# Side-chain changes in a minibinder against a Haemonchus contortus protein

A tryptophan on a short helical stretch is the most distinctive residue of the target site, which otherwise consists largely of β-strands and adjoining loops. The target is an endo/exonuclease/phosphatase domain-containing protein from Haemonchus contortus, possibly a single domain of it, and the binder is a 66-residue minibinder. All structures and binding effects described here are computed predictions, not measurements.

Target sequence: MPRLCTTSPHLGVRQGRNKDHGRIRIHIASHNVRTLSTDSLLDIYLQQIEKIKADIVGVCETRRARAVSAKWSSGEEILLGEGADNVSRTGGVGFIVKAKMAPYVISCDIQSPRVAVLKIELQKLGDRTLKIVQVYAPTASAEDDELERFYEEIERALKVKSTYTIVQGDFKRRSPAPDWTVRNTF

Starting binder sequence: MFKFLITFFDPDYSIELEFEEDKTIVRFYDKDGLLLYELEINEKEVKIYPLNEDEEDLLKIIVIWE

Predicted starting complex, target first:
Amino acid sequence: MPRLCTTSPHLGVRQGRNKDHGRIRIHIASHNVRTLSTDSLLDIYLQQIEKIKADIVGVCETRRARAVSAKWSSGEEILLGEGADNVSRTGGVGFIVKAKMAPYVISCDIQSPRVAVLKIELQKLGDRTLKIVQVYAPTASAEDDELERFYEEIERALKVKSTYTIVQGDFKRRSPAPDWTVRNTF
Amino acid sequence: MFKFLITFFDPDYSIELEFEEDKTIVRFYDKDGLLLYELEINEKEVKIYPLNEDEEDLLKIIVIWE
């Protein structure tokens, strides 16, 4: 079951890691890239996202044959999973962490071609952490066991301990998930 | 602490998280950098500041406390 908590965190300025008390600011993008299946496409994409202000970019539909876990020459941490198989290469999720935020990555667990979890340290907020879950949902016509595995993967990701959690990506569905309790808001 | 689920029909978007001692501010931007929504979350409530009148996009944002 998804859960959400609120607390009074410190905020920072927009230079990535913040050593001052007060506030911390993190900008996170979610992109359906349609494909980053080759290193040439990835290089082009990295040049494009250098121009946007995001510190962390979650991606889906990368369609790579093999996972990537590497630090790029320009300093980014590239954490990309593989697609579902060598034929369709359906899905593929992961993260690109820009150089300023890369030192604060605690872990990245790419659970499947549809769910990846990035956990980062929030400096100056004690031991607080931020968890970002990137998803790529099956289509509405997917078989029941594929959809059940997707929700099980998300539930597993939500159980990873963190202070704050963001779930983002391409849900393809009109509602977030059938088994999740939607708390009205406010 | 809070968890929230963010979904939009537009597959590309960004989120700015601003953590303060007593509150968290969350800003949602579309693919072109247009600010769509701003949430102010504290221990007691969430305030939503819609900068657009697109209620469909707002219904894709779920805030959950533990």

In the starting model, the binder's first strand pairs with the target strand carrying Thr165 and Val167, and its Leu5 reaches the tryptophan, Trp180. Its second strand pairs with the target from Ile24 to Ser30. Each trial alters the running best, initially this design, and is compared with it.

1. Tyr13→Leu changes the binder's second strand. The tyrosine pairs through its backbone with target Ser30, lies against Ser30 and Gln168, and hydrogen-bonds to the backbone of Gly169. In this variant, the binder's predicted hold on the target is weaker, and the starting design stays. Leucine keeps only the backbone pairing, and binder Glu16 also loses its salt bridge to target Arg25. A shorter side chain with no hydroxyl probably cannot reach this polar patch or bond to it.

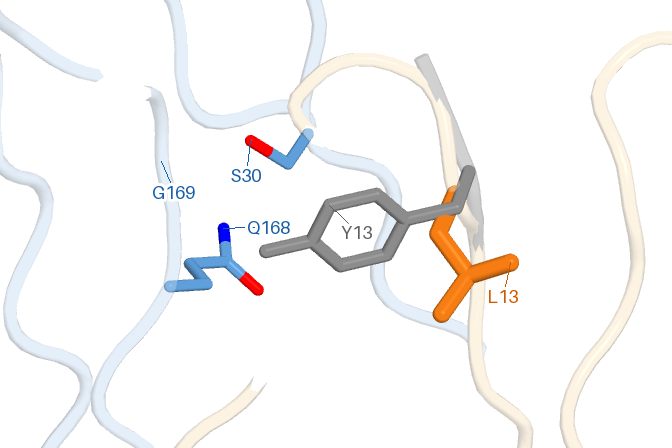
Tyr13→Leu beside target Ser30, Gln168 and Gly169, with the old side chain in gray, the new one in orange and target residues in blue. Throughout, dashed lines are the polar contacts of just the one model drawn; the text counts only contacts that most of the models share.

2. Glu55→Asp shortens an acidic residue in a binder loop that has no consistent contact with the target. The variant looks like a better binder than the running best in the prediction, and the change is carried forward. Aspartate makes no consistent contact either, but the binder settles differently, and its Val46, Ile48 and Val63 leave target Phe186. The contacts do not explain the gain, which may arise indirectly from the loop's conformation.

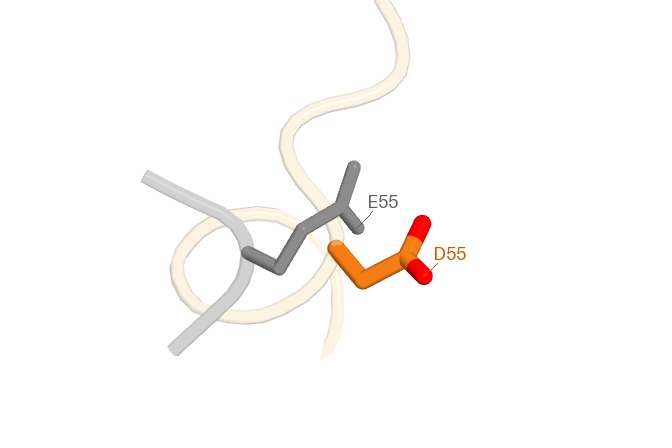
Glu55→Asp, with no target residue near enough to be drawn.

3. Phe8→Ala removes a ring from the binder's first strand that, in the running best, rests against target Phe171 and Pro176. The change appears detrimental to predicted binding and is dropped. Alanine has no lasting contact with the target, and the strand rearranges, with binder Phe4 replacing Lys3 as the backbone partner of target Thr165. A methyl group is probably too small to cover the nonpolar surface that the ring occupied.

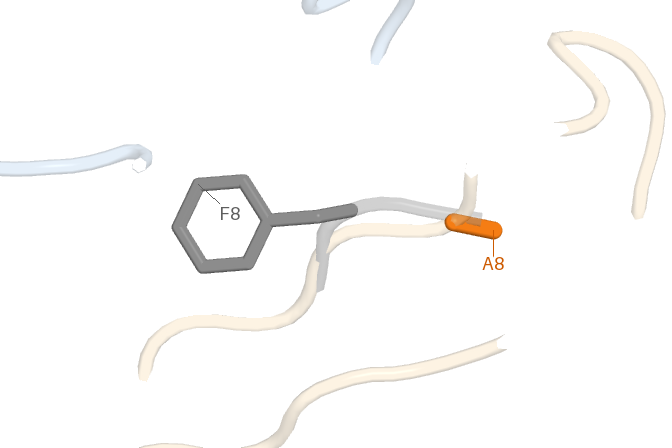
Phe8→Ala, with the old binder overlaid on the new pose and no target residue close enough to show.

4. Asp10→Lys and Ile15→Val are made together. Binder Asp10, in the loop between the first two strands, forms a salt bridge with target Arg173, while Ile15 pairs through its backbone with target Ile28. The binder's modelled hold on the target is stronger in this variant, and both changes join Asp55 in the running best. Lys10 gives up the salt bridge and only grazes target Gly169, whereas Val15 keeps the pairing and adds side-chain contact with Ile28. The binder also repositions, bringing its Phe4 against target Tyr164. Valine favors strands and may fit more neatly here, but neither change can be credited separately.

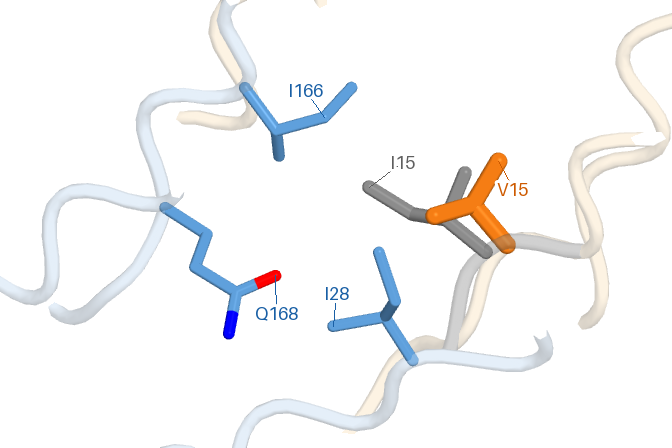
Ile15→Val with target Ile28, Ile166 and Gln168.

5. Ser14→Asp and Glu20→Met alter the binder's second strand and the loop after it. Ser14 hydrogen-bonds to target His27 and touches Ala29, and Glu20 lies along target Arg23 in a salt bridge. The variant is predicted to be a much worse binder than the running best and is discarded. Asp14 merely brushes target Ile28. Met20 stays against Arg23 and gains a backbone hydrogen bond to target Arg128, but cannot pair charges. Binder Pro11 also leaves target Asn32, Gly169 and Asp170. Either lost polar interaction could be responsible, as could aspartate's poor suitability for strands.

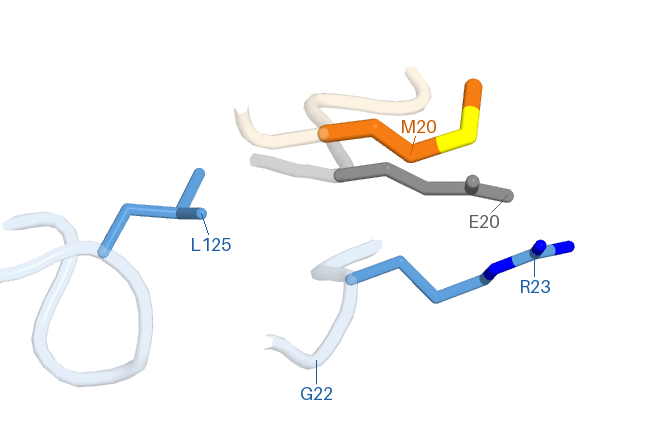
Glu20→Met with target Gly22, Arg23 and Leu125.

6. Phe4→Gln and Leu17→Met affect both pairing strands of the binder. Phe4 contacts target Tyr164 and shares a backbone hydrogen bond with Thr165, while Leu17 pairs with target Ile26 and sits against Leu130 and Ile166. The combination appears strongly detrimental to computed binding and is not kept. Met17 preserves the leucine's contacts and adds target Ile28. Gln4 touches only Thr165, and binder Ile6 also loses its backbone bond to that residue. The disturbed first strand suggests that losing the ring is costly, although this trial cannot separate the two changes.

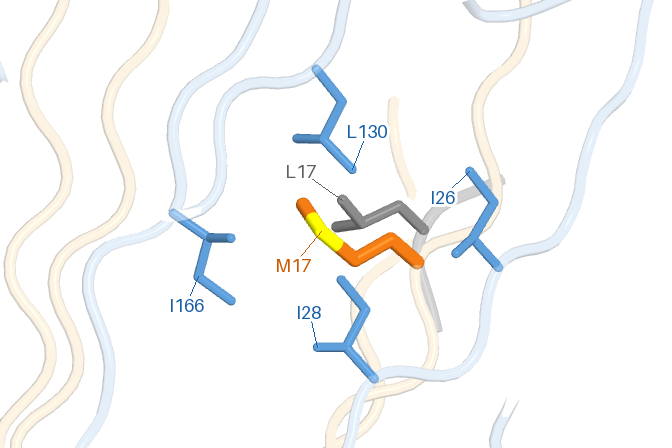
Leu17→Met among target Ile26, Ile28, Leu130 and Ile166.

7. Glu18→Asp shortens a side chain on the binder's second strand that lies against target Arg23 and Arg25 and forms salt bridges with both. The binder's predicted hold on the target is essentially unchanged, so Glu18 stays. Aspartate loses the close packing but keeps the salt bridges as the binder adjusts its position. These long, flexible arginines can probably meet a carboxylate at either length.

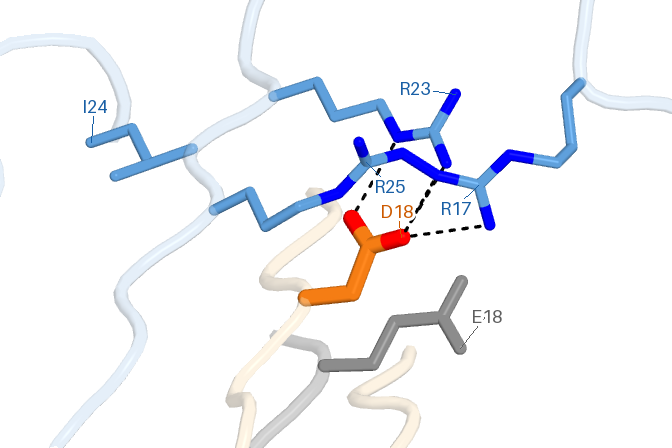
Glu18→Asp with target Arg17, Arg23, Ile24 and Arg25.

8. Glu18→Ser puts a small, neutral residue in place of the same binder glutamate, the partner of target Arg23 and Arg25. In the model, this variant looks like a far worse binder than the running best, and it is set aside. Serine forms no salt bridge and makes only glancing contact with target Ile24 and Arg25. Taken with the aspartate result, this suggests that negative charge matters more than length at this basic patch.

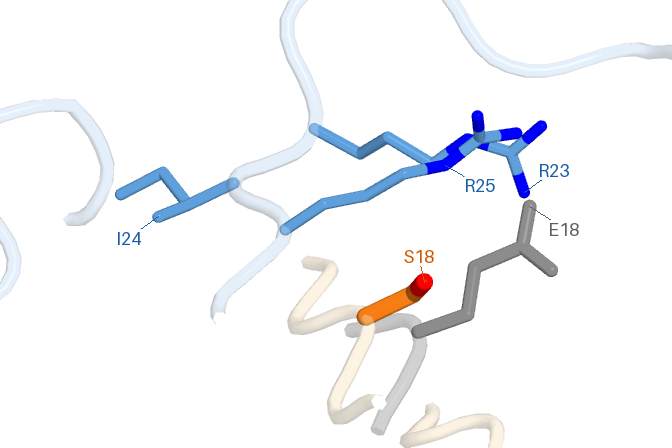
Glu18→Ser with target Arg23, Ile24 and Arg25.

9. Lys10→Gln neutralizes a binder loop residue whose only contact is a light one with target Gly169. The change appears highly detrimental to predicted binding, and lysine is retained. Glutamine has no stable contact, and the binder moves so that its Lys3, Phe4 and Leu5 lose contact with target Thr163, Tyr164 and Thr165, respectively. The lysine's own contacts do not explain so large an effect. It may influence the shape of the loop and, through that, the placement of the first strand.

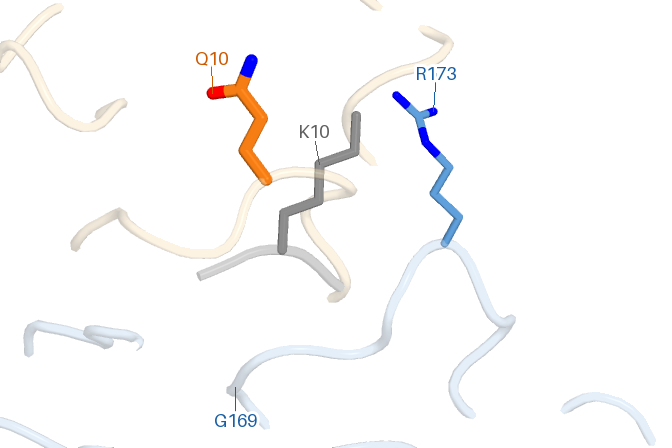
Lys10→Gln near target Gly169 and Arg173.

10. Phe19→Leu changes the end of the binder's second strand. The phenylalanine pairs with the backbone of target Ile24 and nestles among Ile24, Leu122, Leu125, Leu130 and Tyr164. The variant's computed hold on the target is about the same, and Phe19 remains. Leucine keeps the backbone bond and the contacts with Leu122 and Tyr164, but gives up the rest. This hydrophobic pocket apparently accepts a sizeable aliphatic side chain without needing to be filled completely.

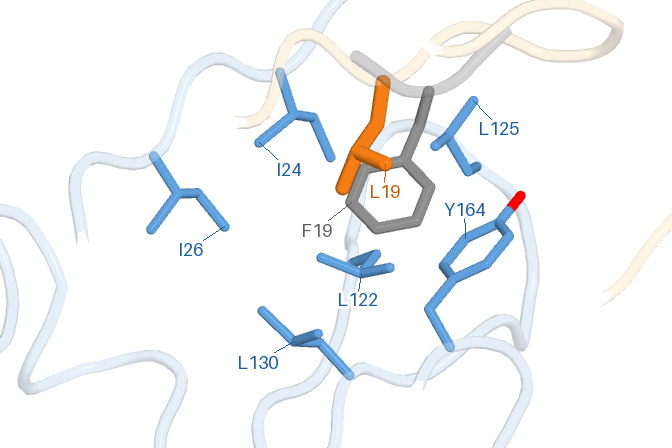
Phe19→Leu among target Ile24, Ile26, Leu122, Leu125, Leu130 and Tyr164.

11. Leu5→Met and Ile6→Leu change neighbors on the binder's first strand. Leu5 touches target Leu158 and Thr165, while Ile6 forms backbone bonds with target Thr165 and Val167 and leans on Ile166. The variant looks like a much worse binder than the running best in the calculation, and neither change is adopted. Leu6 keeps the isoleucine's contacts, and Met5 extends to target Val167 and Trp180 as well. However, the binder is displaced, its Pro11 leaving target Gly169 and its Phe19 losing side-chain contact with Ile24. Extra local contact may come at the expense of fit elsewhere.

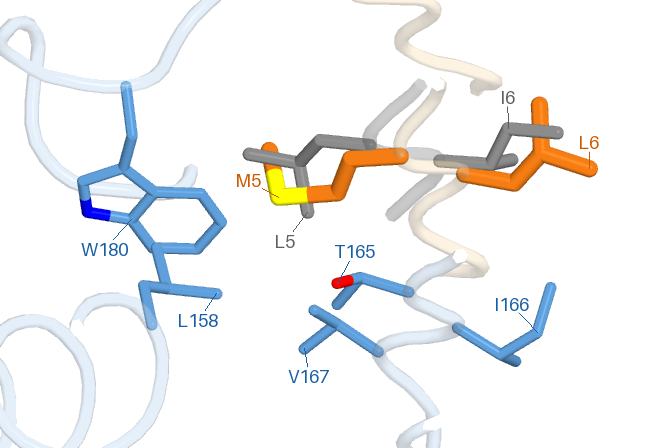
Leu5→Met and Ile6→Leu with target Leu158, Thr165, Ile166, Val167 and Trp180.

12. Phe4→Ala, made alone, removes the binder ring that lies against target Tyr164, at a position whose backbone bonds to Thr165. It appears severely detrimental to modelled binding and is rejected. Alanine only contacts Thr165, and the strand slips: binder Leu5 now bonds to the backbones of target Thr165 and Val167, as Ile6 did before. As with glutamine here, the likely cost is the loss of an aromatic contact that helps keep the strands in register.

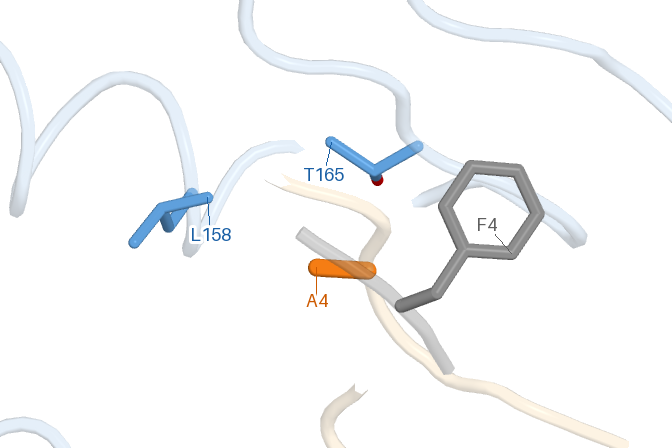
Phe4→Ala near target Leu158 and Thr165, with the old binder superimposed on the new pose.

13. Leu5→Met is now made alone, replacing the binder leucine that contacts target Leu158 and Thr165. The binder's predicted hold on the target is much weaker, so Leu5 stays. Methionine keeps those contacts and adds target Val167, but the binder moves, separating its Phe2 from target Tyr164 and its Pro11 from Gly169. The compact, branched leucine probably seats the strand better than a long, flexible chain. This change could account for the loss in trial 11, leaving the effect of Ile6→Leu unknown.

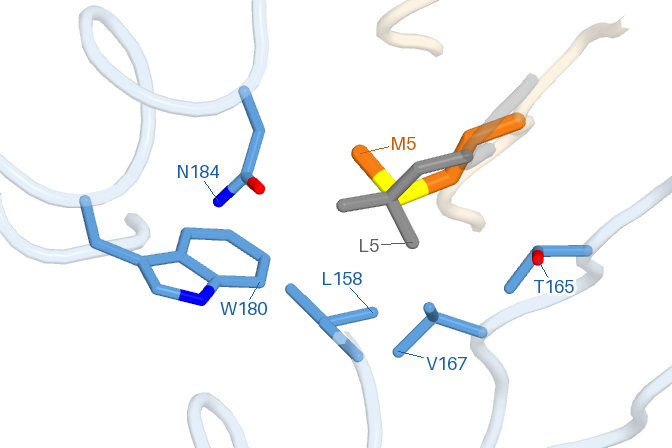
Leu5→Met with target Leu158, Thr165, Val167, Trp180 and Asn184.

14. Thr7→Ile replaces a residue of the binder's first strand that sits against target Val167, Phe171 and Trp180. The variant is predicted to be neither a better nor a worse binder than the running best, which keeps its threonine. With some repositioning, isoleucine retains Val167 and Phe171 and trades Trp180 for Thr181. Both side chains branch at the β-carbon, so that shape may be sufficient here, with no evident reward for greater hydrophobicity.

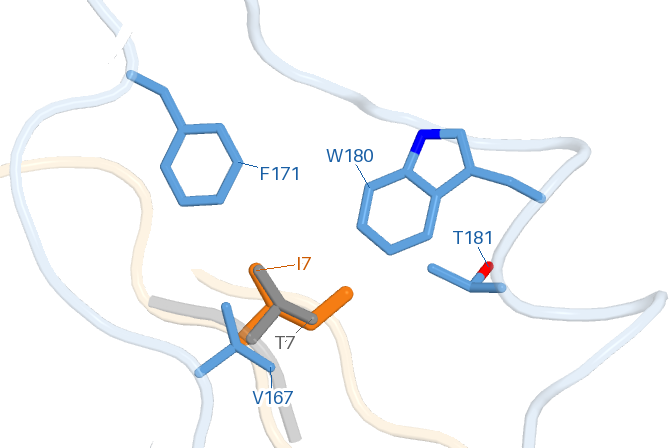
Thr7→Ile with target Val167, Phe171, Trp180 and Thr181.

15. Phe9→Leu changes the loop just after the binder's first strand. The phenylalanine rests against target Phe171 and Pro176 and shares a backbone hydrogen bond with Phe171. The change appears strongly detrimental to computed binding and is not carried forward. Leucine still touches both residues but loses the backbone bond. Binder Thr7 also parts from Phe171, and binder Pro11 from target Asn32 and Gly169. A flat ring against the target's phenylalanine and proline probably positions this loop in a way leucine cannot.

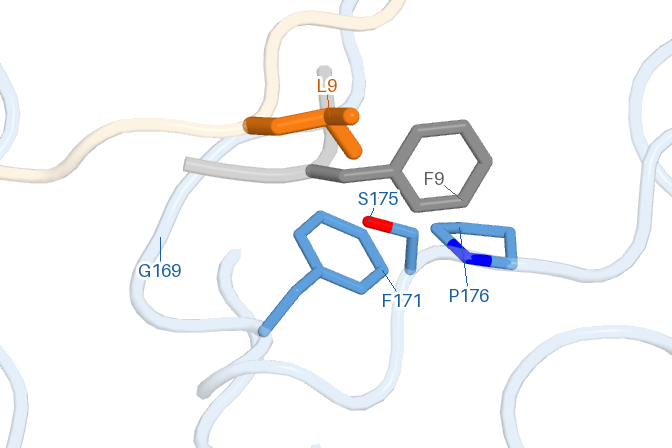
Phe9→Leu with target Gly169, Phe171, Ser175 and Pro176.

16. Phe4→Met and Glu21→Arg are made together. Binder Phe4 contacts target Tyr164 and pairs with Thr165, while Glu21, in the loop after the second strand, makes a backbone hydrogen bond to target Arg128. The binder's hold on the target is predicted to be far weaker, and the running best stands. Arg21 keeps its backbone bond, though it brings a positive charge near the target's arginine. Met4 leaves Tyr164 and takes on the role Ile6 had, pairing with target Thr165 and Val167 and touching Ile166. This slippage fits the other Phe4 replacements, but Arg21 may also contribute.

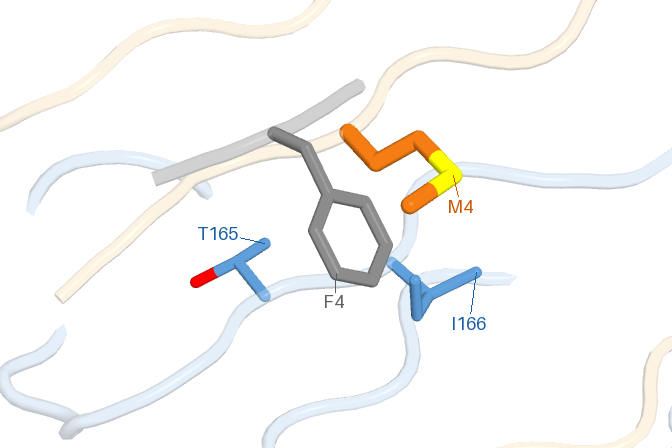
Phe4→Met with target Thr165 and Ile166, the old binder overlaid on the new pose.

The best design overall is the one from trial 4, carrying Asp10→Lys, Ile15→Val and Glu55→Asp. It is predicted to bind far better than the starting design, and its interface is modelled with confidence.

Final binder sequence: MFKFLITFFKPDYSVELEFEEDKTIVRFYDKDGLLLYELEINEKEVKIYPLNEDDEDLLKIIVIWE

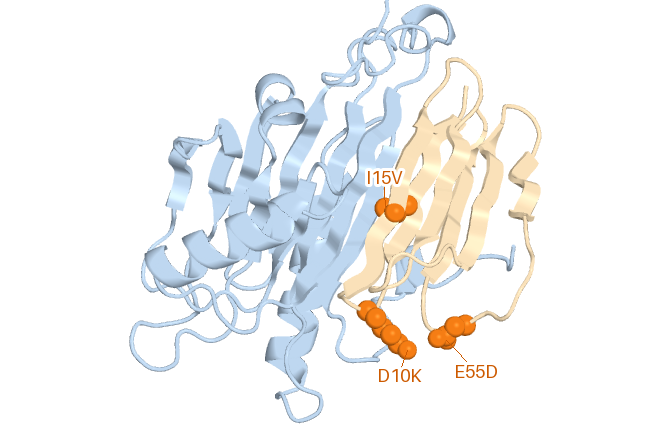
The whole final complex, with the target in pale blue, the binder in pale orange and side chains that differ from the start as orange spheres.

The predictions favor a binder that pairs one strand with target Thr165 and Val167 and another with target Ile24 through Ser30. Around the first strand, they favor aromatic rings at binder positions 4, 8 and 9, with Phe4 against target Tyr164 and Phe9 against Phe171 and Pro176. Position 5 prefers leucine to methionine, while position 7 accepts threonine or isoleucine.

Along the second strand, the models favor tyrosine over leucine at position 13, an acidic residue at 18 facing target Arg23 and Arg25, and phenylalanine or leucine in the hydrophobic pocket at 19. Ser14 and Glu20 are best kept, though they were only changed together. Lys10 with Val15 is favored as a pair, and Asp55 is favored for reasons the contacts do not reveal. The predictions argue against removing the rings at 4, 8 and 9, neutralizing position 10 or 18, and adding local contacts at the cost of the first strand's placement.